Biochemist: The target is 30S ribosomal protein S16 from Fokinia, possibly just one domain of it, and the binder is an antibody Fv.

Target: MSLKIRLARTRGKPFRIVAADVRAPRDGKFKYNLGYYNPVLNCEPSDKFKIDLEKAEFLISQGAQVSKRVAKLMSLCTEKNIIKR

Starting design: VH: DVQLQESGPSLVKPSQTLSLTCSVTGDSRRIYFWSWIRKFPGNRLEYMGYVFLNGNTDYNPSLKSRISITRDTSKNQYYLDLNSVTTEDTATYYCANTLRGYWGQGTLVTVSA VL: DIVLTQSPATLSVTPGNSVSLSCRASQSIEEFFHWYQQKSHESPRLLIKAASTLMSGIPSRFSGSGSGTDFTLSINSVETEDFGMYFCQQLDSDHETFGGGTKLEIK

Folding the sequences together gives this model.
Amino acid sequence: MSLKIRLARTRGKPFRIVAADVRAPRDGKFKYNLGYYNPVLNCEPSDKFKIDLEKAEFLISQGAQVSKRVAKLMSLCTEKNIIKR
Amino acid sequence: DVQLQESGPSLVKPSQTLSLTCSVTGDSRRIYFWSWIRKFPGNRLEYMGYVFLNGNTDYNPSLKSRISITRDTSKNQYYLDLNSVTTEDTATYYCANTLRGYWGQGTLVTVSA
Amino acid sequence: DIVLTQSPATLSVTPGNSVSLSCRASQSIEEFFHWYQQKSHESPRLLIKAASTLMSGIPSRFSGSGSGTDFTLSINSVETEDFGMYFCQQLDSDHETFGGGTKLEIK
Repeated sequence: MSLKIRLARTRGKPFRIVAADVRAPRDGKFKYNLGYYNPVLNCEPSDKFKIDLEKAEFLISQGAQVSKRVAKLMSLCTEKNIIKR
Repeated sequence: DVQLQESGPSLVKPSQTLSLTCSVTGDSRRIYFWSWIRKFPGNRLEYMGYVFLNGNTDYNPSLKSRISITRDTSKNQYYLDLNSVTTEDTATYYCANTLRGYWGQGTLVTVSA
Repeated sequence: DIVLTQSPATLSVTPGNSVSLSCRASQSIEEFFHWYQQKSHESPRLLIKAASTLMSGIPSRFSGSGSGTDFTLSINSVETEDFGMYFCQQLDSDHETFGGGTKLEIK
């Protein structure tokens, strides 16, 4: 099963950052919820998203694809953006 | 901290290929793409392109037929090739991650007969 | 491509006075807008990310504001080390673009 880390739309609220089968619809089922991203918040960019960065990096090391938007968010991570386990 | 170092020739003849290397050292574990930017005489900056760690690239449309950006992740090195250069390609070339504000020192490349 | 238009091209100021530099975008920018400083013979230095977030180590006399298409860099009480070039940059689109720059010089 090939996974892709991407944004998933939710009804009227922030995107989820998910890992899902590459063949799954954008609003379909996913295997992991890695965090959230809300592009419409009027706040510091560091407060617009949270991501489980260690899990995301692990999945990429196992062959998961990553969308361009999520890759840019990962590149912006500071400690404030990282979900701690 | 992350350190970026450009290397390559300082003089290239017209019609040849300009080839530069960006060597990345330090803690780059959370840096997922690298860009090439150039500064022309007169202080104009131009984005050239970037490469993601997964190999995907994005190129400035004005350069798309002449540019190639590649990587060797085992060496943590990133390469710029610009084909068919002219004197208008004379510039200072930087490798960078502009989202994080990381830049190399820049290398001046002069294209002259 | 998103075109960034900086004004003025040159701004002459006496140290101690305050200034504002303008950057206007041809399309709305949501989150990836940056301000850079570049002095002679130096690499660009990131001052402000995401329009208003001051980078660590940058003096508090620098501030950024604006959203959408209209962005401002303000320098309160300009110091002699502040003279140089200032660039705005956007990364909202796949094709990063820079403004043409504002030269800040001593009056």

How does it sit?

Structural biologist: Every structure and outcome here is predicted, with no binding measurements behind it. Numbering runs sequentially along each chain. The Fv lies against the target's helix spanning K68 to L76. VH F52 touches K68 and A71, VH L99 touches K72 and L76, and VH Y32 reaches E57, M74 and S75. VL F32 also meets L76, while other VL residues reach Y37, E44, P45 and K68.

Biochemist: What does VH Y32Q/L99W do? Y32 hydrogen-bonds to the target's E57 and lies against M74 and S75, while L99 rests on K72 and L76.

Structural biologist: The variant is far less likely to bind, by the model, and has no reliable pose. Glutamine gives up a flat packing surface and tryptophan may crowd the helix, but either could be responsible.

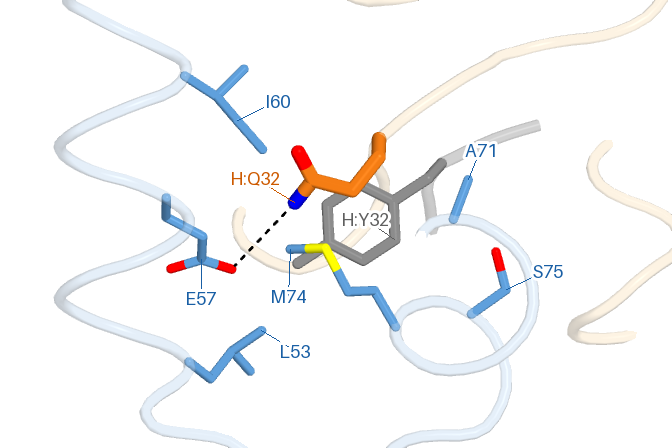
VH Y32Q near target E57, M74 and S75, with the old side chain gray, the new one orange and target residues blue. Only one of the repeated predictions is pictured each time, with dashes for its possible hydrogen bonds; the description keeps to bonds found in a majority of the models.

Biochemist: And VL F32L/D94Y? F32 contacts the target's L76, and D94 forms a salt bridge with its K68.

Structural biologist: The calculation disfavors it and cannot place it with confidence. A smaller hydrophobic side chain and a lost charge pair are both plausible costs.

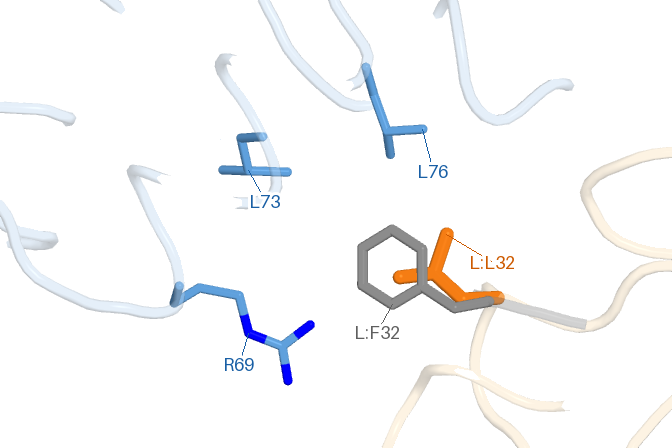
VL F32L beside target R69, L73 and L76, with the variant overlaid on the earlier pose.

Biochemist: What about VH R30P/N54I with VL D94N? R30 leans on target L53, N54 grazes V66, and D94 pairs with K68.

Structural biologist: By the model, binding is less likely, and the pose is again uncertain. Proline could distort CDR-H1, and asparagine lacks the charge to pair with K68. The starting design remains the incumbent.

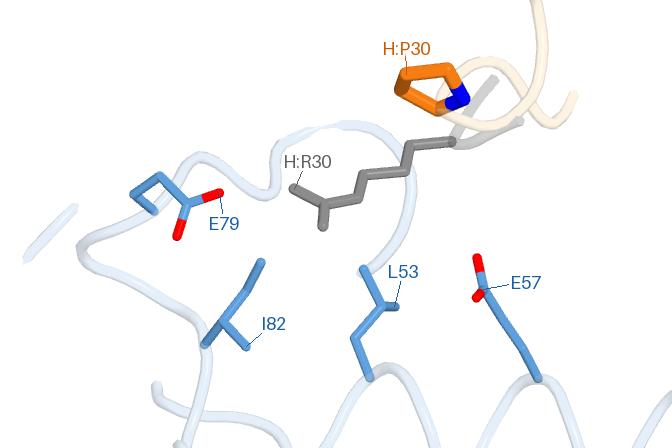
VH R30P near target L53 and E57, with the variant superimposed on the earlier pose.

Biochemist: Take VH N54M with VL E30I/E31F. N54 brushes target V66, E30 only skims P39 and K48, and E31 hydrogen-bonds to Y37.

Structural biologist: This variant is favored by the calculation and becomes the incumbent. VL F31 nestles among the target's P45, K48, F49 and L76, and VL I30 covers P39 and L41. VH M54 makes no lasting contact. Elsewhere, VH R30 gains a salt bridge to E57, and VL F32 reaches L73. Burying a largely hydrophobic patch probably helps, though no substitution is isolated.

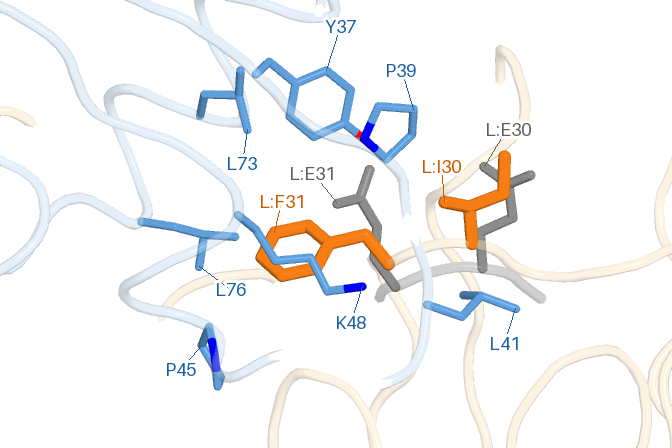
VL E30I/E31F among target Y37, P39, L41, P45, K48 and L76.

Biochemist: What of VH Y32R alone? The tyrosine still hydrogen-bonds to target E57 and touches M74 and S75.

Structural biologist: It is strongly disfavored by the calculation, with no dependable pose. Arginine could in principle pair with E57, but VH R30 already does, and a flexible, charged side chain probably replaces the ring's packing poorly.

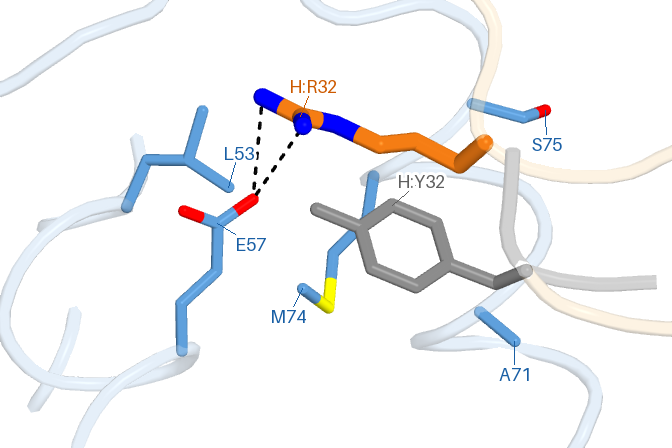
VH Y32R near target E57, M74 and S75.

Biochemist: How about VL K49R/L91I? Framework K49 has glancing contact with target L76 and T78, and L91 hydrogen-bonds to K72 through its backbone.

Structural biologist: By the model, it is about as likely to bind as the incumbent, which stays. R49 now rests on L76, and I91 keeps the backbone bond while leaning on K72, but VL I30 loses target L41. Both substitutions are conservative, and a backbone bond needs no particular side chain.

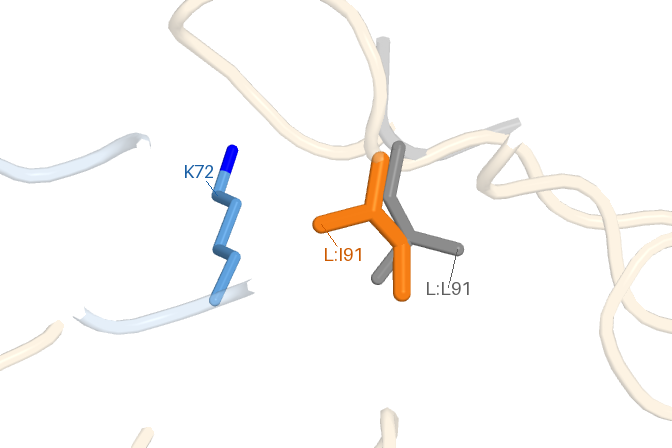
VL L91I beside target K72.

Biochemist: And VH R30L? The arginine lies on target L53 and forms the salt bridge with E57.

Structural biologist: The model makes binding much less likely and finds no trustworthy pose. Leucine might suit L53, but it cannot pair with E57, so charge or polar reach seems to matter here.

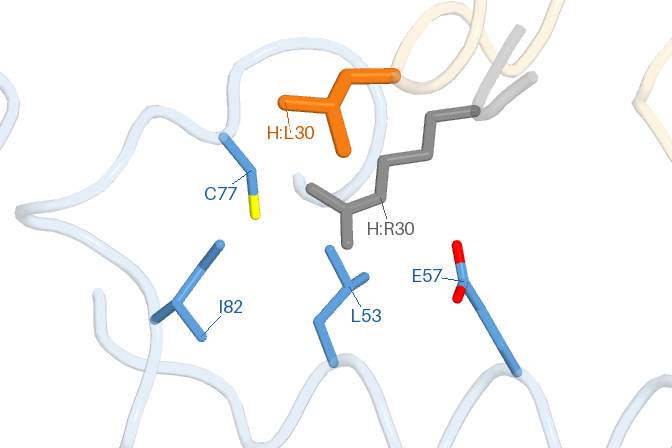
VH R30L near target L53 and E57.

Biochemist: What about VH L53Y, in CDR-H2? That leucine has no persistent contact with the target.

Structural biologist: The calculation strongly favors it, making it the new incumbent. Y53 lies against target V66 and hydrogen-bonds to its backbone. Tyrosine apparently has the reach, and the hydroxyl, to use a loop whose backbone is available for bonding. Its neighbors adjust: VH F33 settles on K68 and A71, and VH Y32 gains V66 while giving up S75 and its bond to E57. VH R30 leaves target L53.

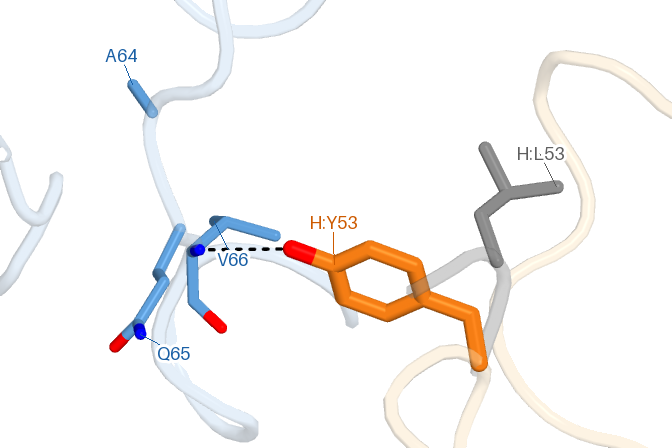
VH L53Y beside target A64, Q65 and V66.

Biochemist: Consider VH N56G/L99K with VL S52R. N56 grazes target K68, L99 lies on K72, S75 and L76, and S52 brushes E44 and P45.

Structural biologist: That variant is far less likely to bind, by the model. The pose moves, none of the new residues holds a contact, and VH Y50 loses K68. A lysine facing the target's K72 and L76 could be both repelled and awkward to bury, though the other substitutions may contribute.

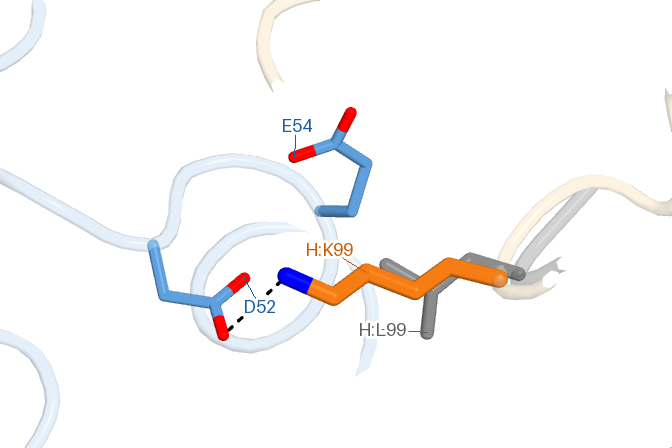
VH L99K with target D52 and E54, the old binder overlaid on the new pose.

Biochemist: And VH Y53R with VL F31W/F32I? Y53 holds target V66. F31 sits among Y37, P45, K48, F49, L73 and L76, and F32 covers R69, K72, L73 and L76.

Structural biologist: The calculation heavily disfavors it, and the Fv shifts. R53 finds no stable partner, and I32 hardly reaches L76. W31 keeps Y37 and L73 and makes a backbone bond to K48, but loses P45, F49 and L76. Several aromatic fits are disturbed together, so the blame cannot be divided.

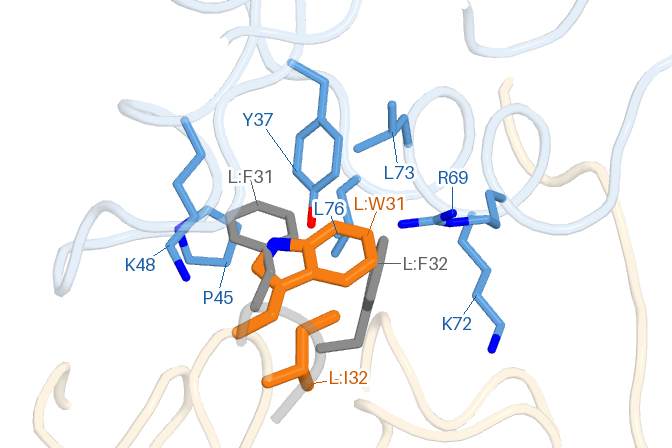
VL F31W/F32I among target Y37, P45, K48, R69, K72, L73 and L76.

Biochemist: What happens with VH Y32R/F33W and VL F31E? Y32 now touches target V66 and A71, F33 lies along K68, A71 and K72, and F31 fills the patch by Y37 and F49.

Structural biologist: Binding is much less likely, by the model. In a displaced pose, R32 bonds to the backbone of M74, W33 keeps A71 and K72, and E31 bonds to Y37 and pairs with K48. VH R30 loses its salt bridge. The new polar contacts seem not to repay the lost packing, and Y32R is already disfavored on its own.

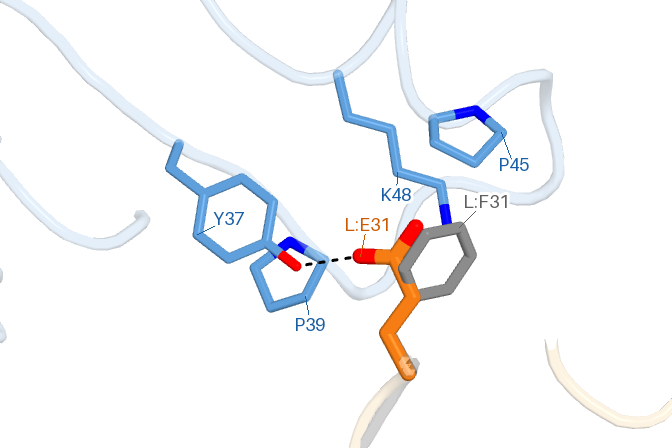
VL F31E near target Y37, P39, P45 and K48, with the old binder superimposed on the new pose.

Biochemist: What about VL I30Y/H34Y/D92G? I30 touches target P39 and makes a backbone bond to K48, H34 contacts L76, and D92 makes a backbone bond to R69.

Structural biologist: It is strongly disfavored by the calculation, and the binder sits differently. Y30 keeps only P39, while Y34 and G92 just skim the target. VH R30 again loses its pairing with E57. Extra bulk or a looser CDR-L3 could be the cause.

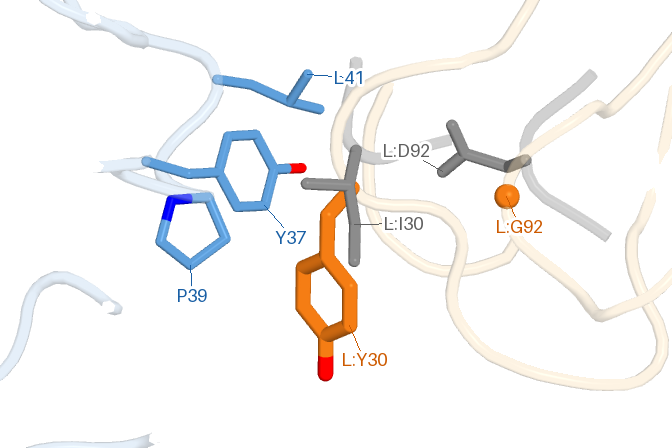
VL I30Y/D92G, with target Y37, P39 and L41 drawn.

Biochemist: And VH Y50D? The tyrosine lies against target K68 and hydrogen-bonds to it.

Structural biologist: By the model, this is far less likely to bind. D50 does form a salt bridge with K68, as does VH D58, but VH F33 loses A71 and VL K49 loses a bond to the backbone of L76. The ring probably supports the lysine's hydrocarbon stem, which a short carboxylate cannot do.

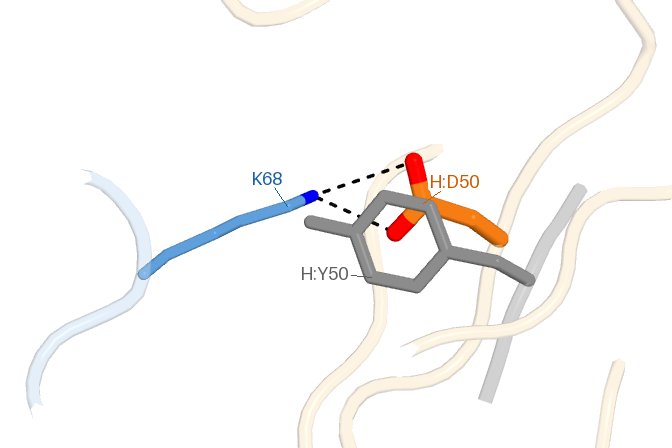
VH Y50D beside target K68.

Biochemist: What of VH D58N with VL I30E? D58 has no consistent contact, and I30 sits on target P39 with its backbone bonded to K48.

Structural biologist: The calculation favors the pair, which is carried forward. E30, the original residue, now hydrogen-bonds to Y37 and still touches P39, while N58 stays clear of the target. VL D92 gains a salt bridge with R69 and a backbone bond to K72, and VL K49 bonds to the backbone of C77, although VL F32 loses K72 and VL H34 loses L76. The added polar contacts may explain the gain, but neither substitution can be credited alone.

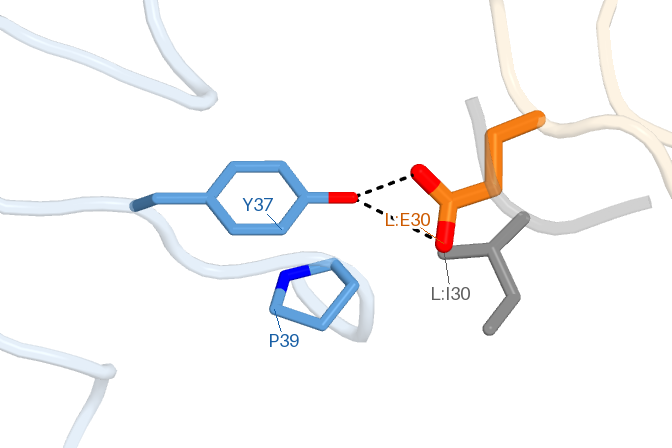
VL I30E beside target Y37 and P39.

Biochemist: And VH N56D? The asparagine only grazes target K68.

Structural biologist: The calculation neither favors nor disfavors it, so the incumbent stands. D56 forms a salt bridge with K68 while VL D94 loses its own, suggesting that the lysine merely changes partners.

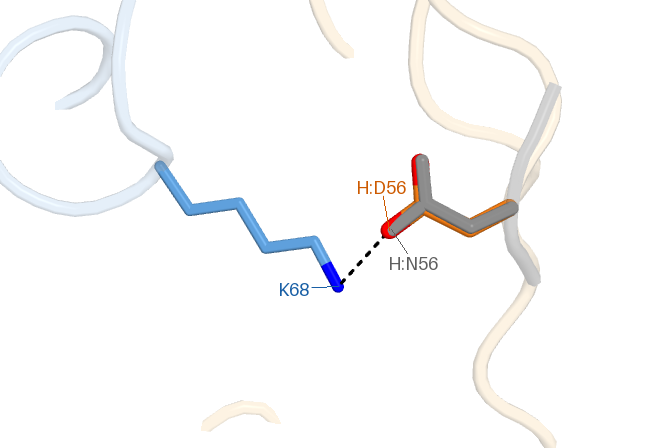
VH N56D beside target K68.

Biochemist: Which design comes out best?

Structural biologist: The one carrying VH L53Y/N54M/D58N and VL E31F. By the model, it is far more likely to bind than the start, and its interface is confidently predicted, with VH M54 now touching target Q65.

Final design: VH: DVQLQESGPSLVKPSQTLSLTCSVTGDSRRIYFWSWIRKFPGNRLEYMGYVFYMGNTNYNPSLKSRISITRDTSKNQYYLDLNSVTTEDTATYYCANTLRGYWGQGTLVTVSA VL: DIVLTQSPATLSVTPGNSVSLSCRASQSIEFFFHWYQQKSHESPRLLIKAASTLMSGIPSRFSGSGSGTDFTLSINSVETEDFGMYFCQQLDSDHETFGGGTKLEIK

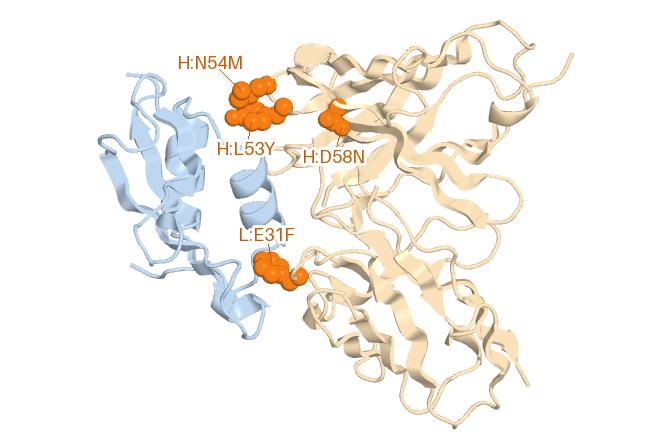
The whole final complex, with the target pale blue, the binder pale orange and side chains that differ from the start as orange spheres.

Biochemist: So what does this target want from a binder?

Structural biologist: The predictions favor aromatic and hydrophobic packing along the K68 to L76 helix and on both flanks. VH F33, Y50, F52 and L99 cover the helix. On one side, VH Y32 meets I60, V66 and A71, and VH Y53 grips V66 and its backbone. On the other, VL F31 and F32 cover the patch around Y37, F49, L73 and L76. Single substitutions give the clearest support for tyrosine at VH 32, 50 and 53 and arginine at VH 30, opposite E57. Evidence elsewhere comes mostly from combined changes.

Polar contacts complete the predicted fit, with VL D92 facing R69, VL D94 facing K68, VL E30 meeting Y37, and the CDR-L3 backbone holding K72. The predictions argue against trading a well-packed ring for a charge, even one that forms a salt bridge, and offer no gain for giving K68 another acidic partner.